The target is a polyketide cyclase from Methylococcaceae, and the chain shown may be one domain of it.

Target sequence: MDFKLPFEFSKPLAGEATEVISLPIQHVFLFVGEHFFQNYPKWALEVSYFELLDGPDVRVGAKAKQIRSDEQGKVASVLAVKEYQPVYRLIVEGIDAPFLQAYVMTEGESYGSTKLTFRFELMEVEMFMRPFEKLIRYAIEEGAENTVKNIKNLVMEVQERVQ

Starting binder, a minibinder: RKRRRLLKKLLKLLREFIFRFALGGGASAYKTVIPLIPVVHQFKNSRDDDDDDDDDDEFAEEIVEEIEEFAEFLKEKFEAKKKRLR

Every structure and every change in binding described here was computed from models rather than measured, so each is a prediction, and whether any of these designs really binds is unknown.

### Mutant 1: E66T

Glu66 sits on the binder's third helix, where it rested against Leu135 on a target helix. The replacement puts a shorter, uncharged side chain there. The binder's predicted grip on the target was thereby kept about as it was, and the starting binder remained the best design so far. Thr66 still touched Leu135. The glutamate's charge probably earned little against a nonpolar leucine.

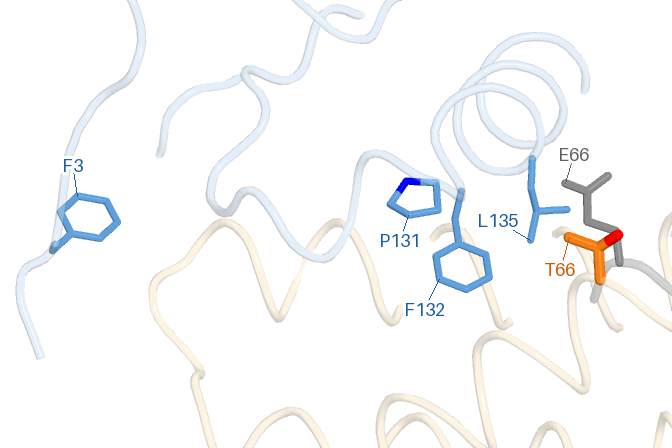
Close-up of E66T, with the old side chain in gray, the new one in orange and target residues, including Leu135 and Phe132, in blue. In every panel, a dashed line is a polar contact in that particular model; the discussion ignores those that don't recur across predictions.

### Mutant 2: E16Y

Glu16, on the binder's first helix, lay against the target's Asp70, an uncomfortable pairing of two negative charges. The replacement removes that charge and adds a large aromatic ring. In the model, the change seemed to hurt binding, and it was not kept. Tyr16 left Asp70 and settled against the target's Glu46, while the binder's Arg20 lost its contact with Gln72. A bulky ring is probably a poor match for such acidic, polar surroundings, even with the like charge gone.

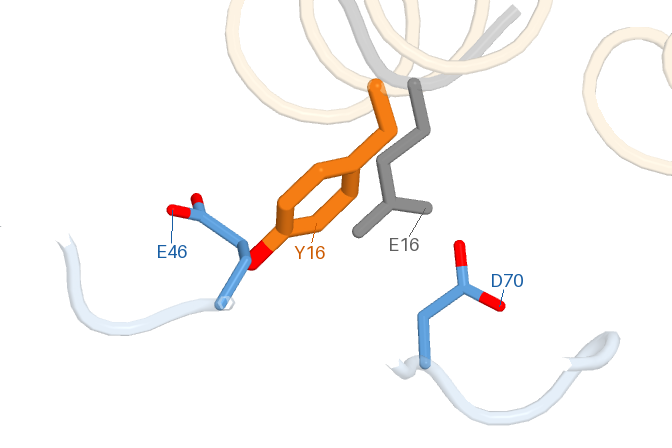
Close-up of E16Y beside the target's Glu46 and Asp70.

### Mutant 3: L13Y and E66F

This mutant paired two replacements. Leu13, on the first helix, had no steady contact with the target; Glu66, on the third, touched Leu135. Both positions received large aromatic side chains. By the model's reckoning, the double mutant was a far weaker binder than the best design so far, which stood unchanged. The model could not place either new side chain reliably, so the contacts do not explain the loss, nor do they show which replacement was more to blame.

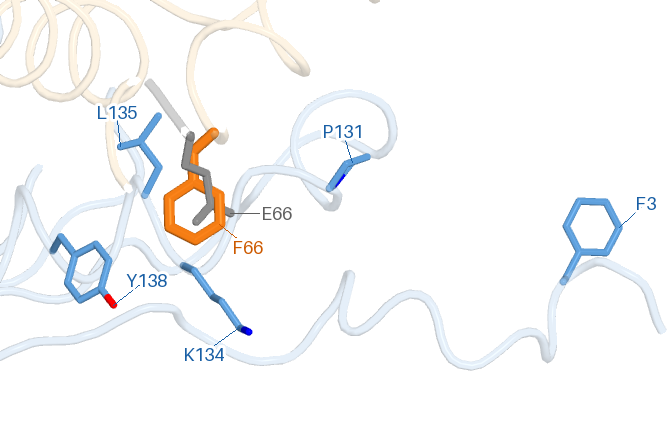
Close-up of E66F, with the target's Leu135, Tyr138 and Lys134 among the residues drawn.

### Mutant 4: R20Q

Arg20, on the first helix, formed a salt bridge with the target's Asp70, hydrogen-bonded to the backbone of Gly73, and lay against Gln72 and Val75. Glutamine is shorter and uncharged. R20Q, applied to this binder, was predicted to yield a binder roughly equivalent to the best design so far, and it was not carried forward. Gln20 kept a hydrogen bond to Asp70 and its contact with Val75, but lost the rest. A polar side chain that can still hydrogen-bond to Asp70 may make up for much of the missing charge.

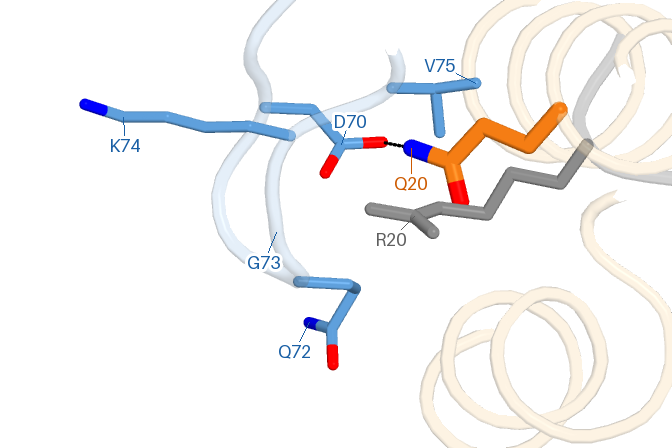
Close-up of R20Q near the target's Asp70, Gln72, Gly73 and Val75.

### Mutant 5: F19W and K77L

Phe19, on the first helix, packed against Arg68, Phe99 and Phe120 on the target's strands. Lys77, on the third helix, lay against Phe128 on a target helix. The mutant enlarged the first side chain and replaced the second with a nonpolar one. The likely effect of the pair was that binding got stronger, and this mutant became the best design so far. Trp19 and Leu77 kept the same target partners. Elsewhere, the binder's Phe17 gained Phe128 and Arg20 gained a hydrogen bond to the backbone of Gln72, while Ile18 lost Leu122. A wider aromatic surface at 19 and a nonpolar one at 77 both suit their neighbors, but the two were never tested apart.

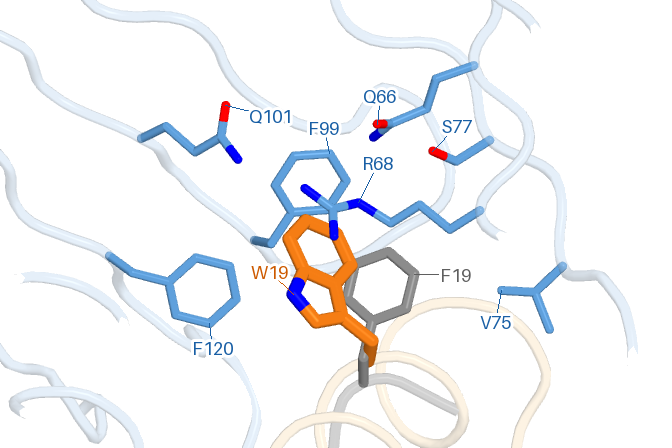
Close-up of F19W among the target's Arg68, Phe99 and Phe120.

### Mutant 6: R20H

In the new best design, Arg20 held its salt bridge with the target's Asp70, hydrogen-bonded to the backbones of Gln72 and Gly73, and packed against Gln72 and Val75. The replacement swaps this long, charged side chain for a compact aromatic ring that is still polar. Introduced into this binder, R20H was predicted to improve binding, and it was carried forward. His20 hydrogen-bonded to Asp70 and packed against Asp70, Gly73 and Val75. It may do well by combining a polar link to the aspartate with a flat surface for its neighbors.

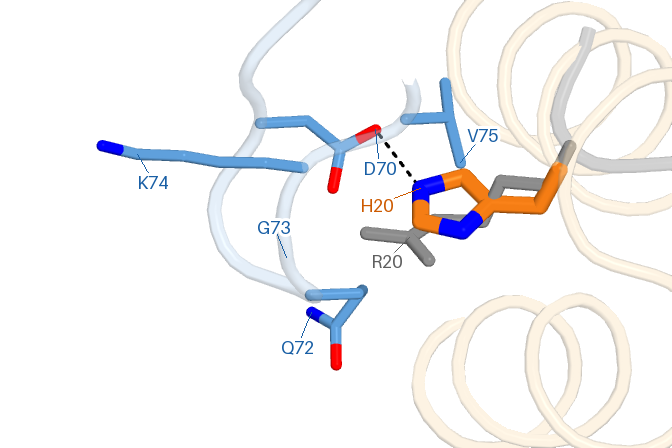
Close-up of R20H near the target's Asp70, Gly73 and Val75.

### Mutant 7: L14M and E66Q

Leu14, on the first helix, packed against the target's Leu135 and Ala139; Glu66 touched Leu135 from the third helix. Methionine is more flexible than leucine, and glutamine keeps glutamate's size without its charge. With both in place, the binder's modelled grip was loosened, and the best design so far stayed as it was. Met14 kept Leu135 but lost Ala139. Gln66 still packed against Leu135 and added a hydrogen bond to its backbone. That extra bond evidently did not rescue the pair in the model, and the contacts do not say why.

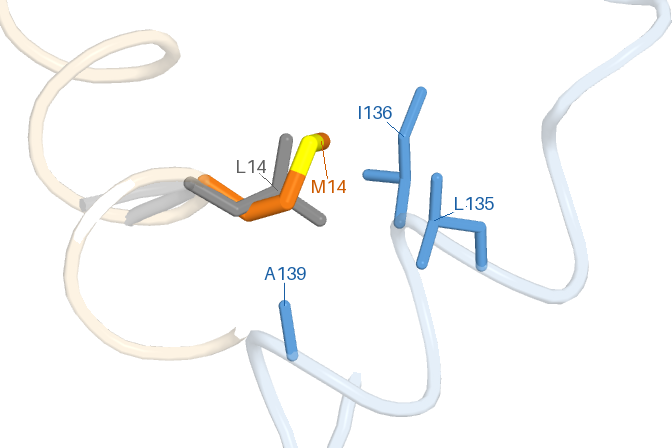
Close-up of L14M near the target's Leu135, Ile136 and Ala139.

### Mutant 8: L11A and I67Y

Leu11, on the first helix, packed against the target's Tyr138, Ala139 and Glu142. Ile67, on the third, packed against Leu135. One side chain was cut back and the other became a larger aromatic. The double change seemed, in the model, to hurt binding badly, and it was dropped. Ala11 no longer reached Tyr138, though Tyr67 kept Leu135. The binder's Leu14 gained Ile136, but Ile18 lost that same residue and Leu23 lost Phe99. Alanine's small size probably left Tyr138 poorly covered; how much Tyr67 contributed is unknown.

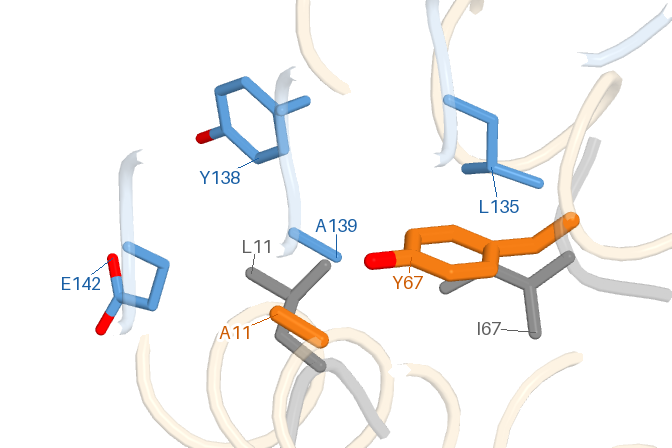
Close-up of L11A and I67Y near the target's Leu135, Tyr138, Ala139 and Glu142.

### Mutant 9: E16H

Glu16 still sat against the like-charged Asp70. Histidine removes the negative charge while keeping a polar side chain. By the model's reckoning, this mutant was about as good a binder as the best design so far, which was retained. His16 hydrogen-bonded to the target's Glu46 and Gln72 and stayed against Asp70, and the binder's Phe21 gained Leu122. The new polar contacts may do little more than repay the cost of displacing water.

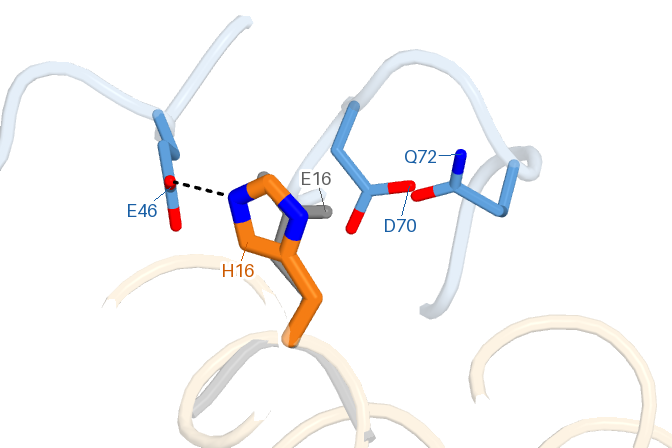
Close-up of E16H beside the target's Glu46, Asp70 and Gln72.

### Mutant 10: L14M and E66D

L14M appeared again, this time with a shorter acid at 66 instead of glutamine. Leu14 had touched Leu135 and Ala139, and Glu66 had touched Leu135. The pair, applied to this binder, was predicted to yield one roughly equivalent to the best design so far, so nothing was carried forward. Met14 again kept only Leu135, and Asp66 held that residue too. The binder's Glu69 gained Phe132, while His20 lost Asp70 and Leu23 lost Ala97. With Met14 present both times, aspartate at 66 was predicted to fare better than glutamine, though the contacts do not explain the difference.

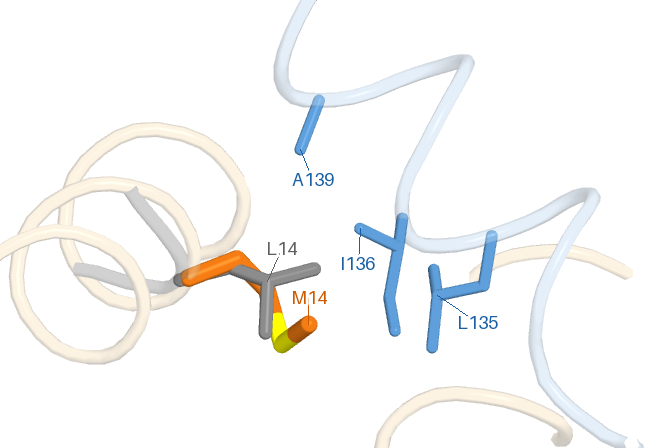
Close-up of L14M, from the mutant that also carries E66D, near the target's Leu135, Ile136 and Ala139.

### Mutant 11: E16Q and T32L

Glu16 lay against Asp70, and Thr32, on the short second helix, touched the target's Gln72. Glutamine removes the charge at 16; leucine makes 32 larger and nonpolar. The likely effect of the pair was that binding got weaker, and it was not kept. Gln16 hydrogen-bonded to Glu46 and stayed against Asp70, and Leu32 kept Gln72. The binder's Ile18 lost Ile140, and Pro35 lost Gln72. A nonpolar leucine may gain little from a polar glutamine, but the two replacements cannot be separated.

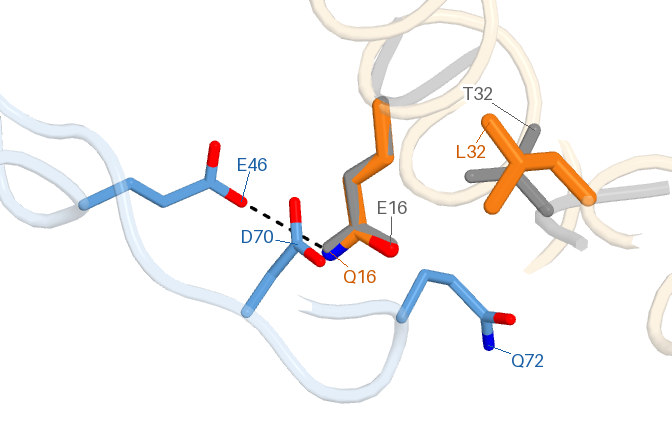
Close-up of E16Q and T32L near the target's Glu46, Asp70 and Gln72.

### Mutant 12: A22M and D48P

Ala22, on the first helix, only grazed the target's Ala97, Pro98 and Leu122. Asp48 sat in the binder's long acidic loop, with no steady target contact. Introduced together, these replacements were predicted to improve binding, and the mutant became the best design so far. Met22 packed against Ala97, Pro98, Phe99 and Leu122, while Pro48 still touched nothing on the target. The binder's Lys31 gained Gln72, and Leu23 lost Phe99. A longer nonpolar side chain plausibly fills space that alanine left open, although any share owed to D48P is untested.

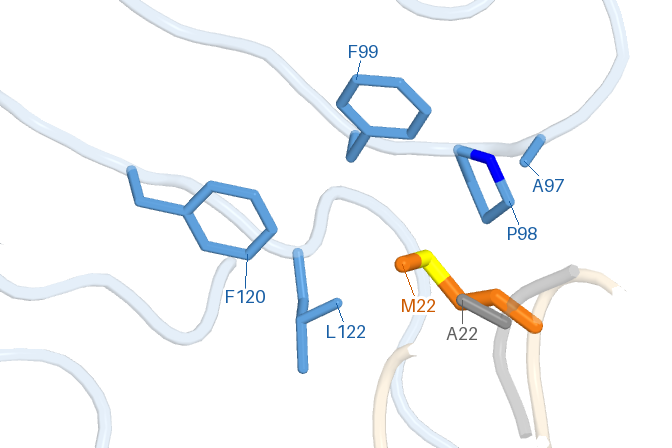
Close-up of A22M among the target's Ala97, Pro98, Phe99 and Leu122.

### Mutant 13: L36M and K82A

Neither Leu36, on the second helix, nor Lys82, near the end of the third, had a steady contact with the target. With both replaced, the binder's grip was predicted to stay about as it was, and the best design so far did not change. Met36 and Ala82 made no steady contact either, which fits the flat result.

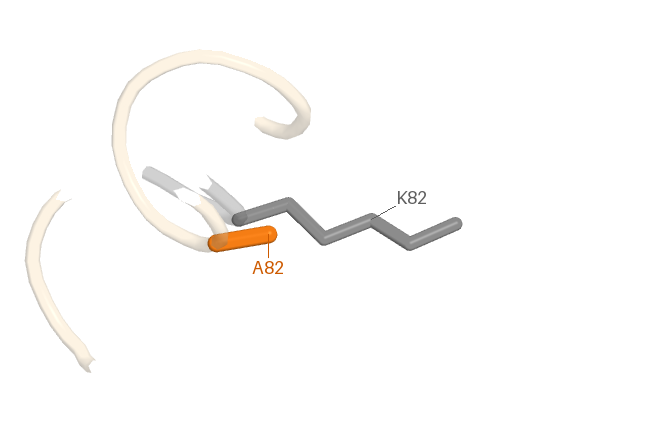
Close-up of K82A, where no target residue is close enough to be drawn.

### Mutant 14: L23H and E69V

Leu23, on the first helix, packed against the target's Val75, Ser77 and Ala97. Glu69, on the third, only brushed Phe132. The pair seemed to do almost nothing to predicted binding, and it was not carried forward. His23 kept all three partners, and Val69 packed more fully against Phe132. The binder's Lys31 gained a hydrogen bond to the backbone of Gln72, but His20 lost Asp70 and Gln72. These gains and losses may simply have offset one another.

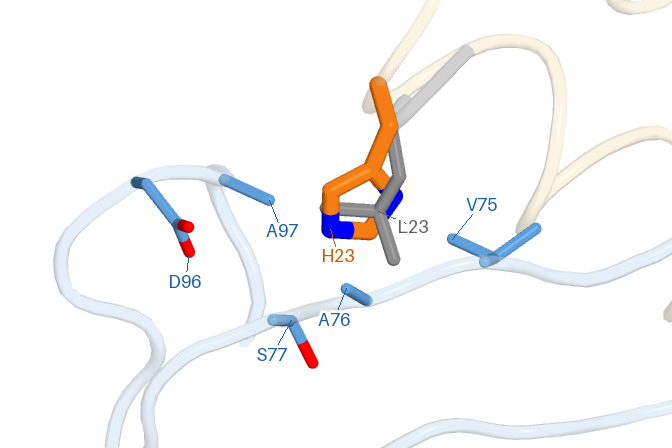
Close-up of L23H near the target's Val75, Ser77 and Ala97.

### Mutant 15: F17Y and F70L

Phe17, on the first helix, packed against the target's Phe128 and Met129; Phe70, on the third, against Phe132 and Leu135. The mutant adds a polar group to one ring and removes the other ring altogether. By the model's reckoning, it was a far weaker binder than the best design so far, which stood. Tyr17 lost Phe128, and Leu70 lost Leu135. The binder's Phe21 and Leu74 also lost Met129 and Phe128, respectively. A new salt bridge from Glu62 to the target's Lys134, and new contacts from Ile63 to Leu135 and Glu66 to Phe132, did not compensate. Less aromatic, nonpolar packing is the likely reason, with the blame unassigned between the two.

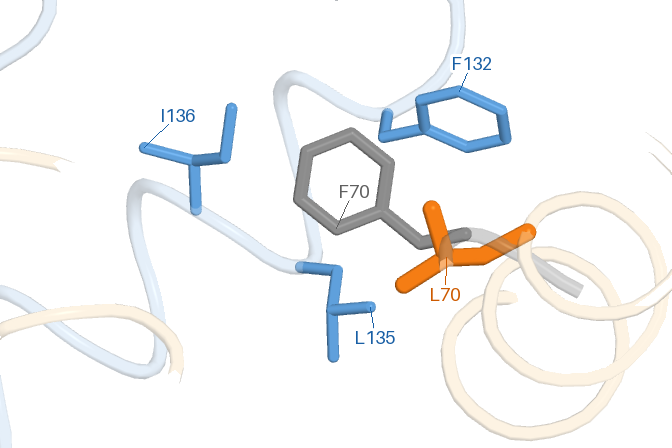
Close-up of F70L near the target's Phe132, Leu135 and Ile136.

### Mutant 16: K12L and H20N

Lys12, on the first helix, barely reached the target's Glu46. His20 hydrogen-bonded to Asp70 and packed against Asp70, Gln72, Gly73 and Val75. Leucine removes a positive charge at 12, and asparagine removes the ring at 20. Applied together, they were predicted to yield a far looser binder, and they were rejected. The model found no dependable placement for either new side chain, so the cause cannot be read from contacts, nor can the two be separated.

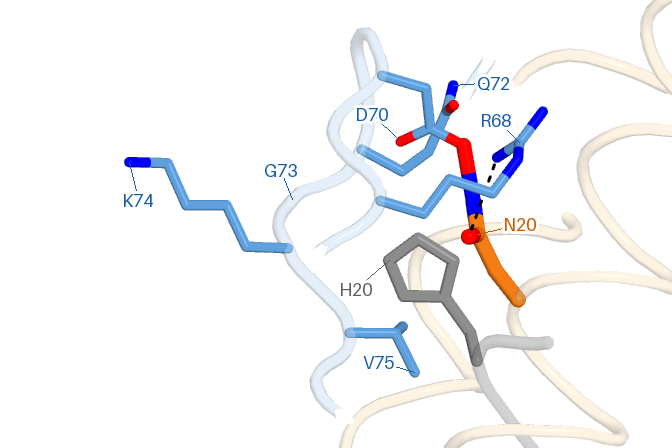
Close-up of H20N near the target's Asp70, Gln72, Gly73 and Val75.

### The best design and what this target wants

The best design overall was the A22M and D48P mutant, which also carries F19W, K77L and R20H. It was predicted to bind far more strongly than the starting binder.

Final binder: RKRRRLLKKLLKLLREFIWHFMLGGGASAYKTVIPLIPVVHQFKNSRPDDDDDDDDDEFAEEIVEEIEEFAEFLKELFEAKKKRLR

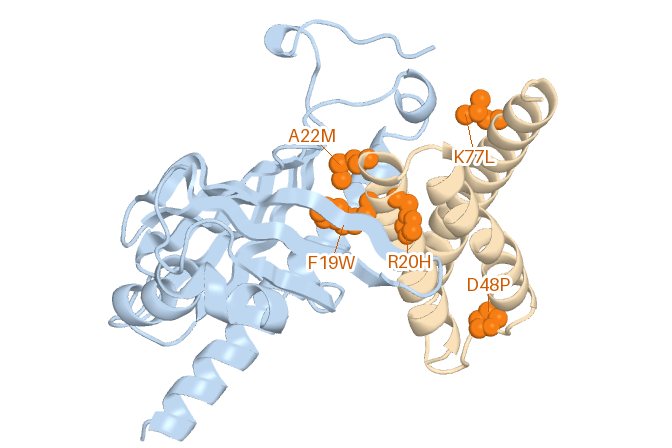
The whole final complex, with the target in pale blue, the binder in pale orange and the side chains that differ from the start as orange spheres.

The predictions favor a first helix that lays a nonpolar face across the target. Position 19 suits a large aromatic, and tryptophan came with a gain, though alongside K77L. Position 22 appears to have room for a long nonpolar side chain such as methionine, with D48P's share unsettled. Leucine at 11 and phenylalanine at 17 look worth keeping, since mutants that altered them fell far behind, always with a second replacement present.

Position 20 faces Asp70 and wants a polar side chain. Histidine was the best predicted choice, arginine and glutamine were close to each other, and asparagine failed in company with K12L. At 16, near Glu46 and Asp70, removing the like charge never brought a predicted gain: histidine held level, tyrosine lost ground, and glutamine did so alongside T32L.

On the third helix, nonpolar side chains at 67, 70, 73, 74 and 77 cover Leu135, Phe128 and Phe132. Phenylalanine at 70 seems worth protecting, with the same doubt about its partner change. Position 66 tolerates threonine, and aspartate was tolerated beside Met14; phenylalanine there appeared only in a mutant that failed badly.

What to avoid, on these predictions, is trimming the nonpolar contacts, placing a bulky aromatic at 16, or counting on an added hydrogen bond to make up for lost packing.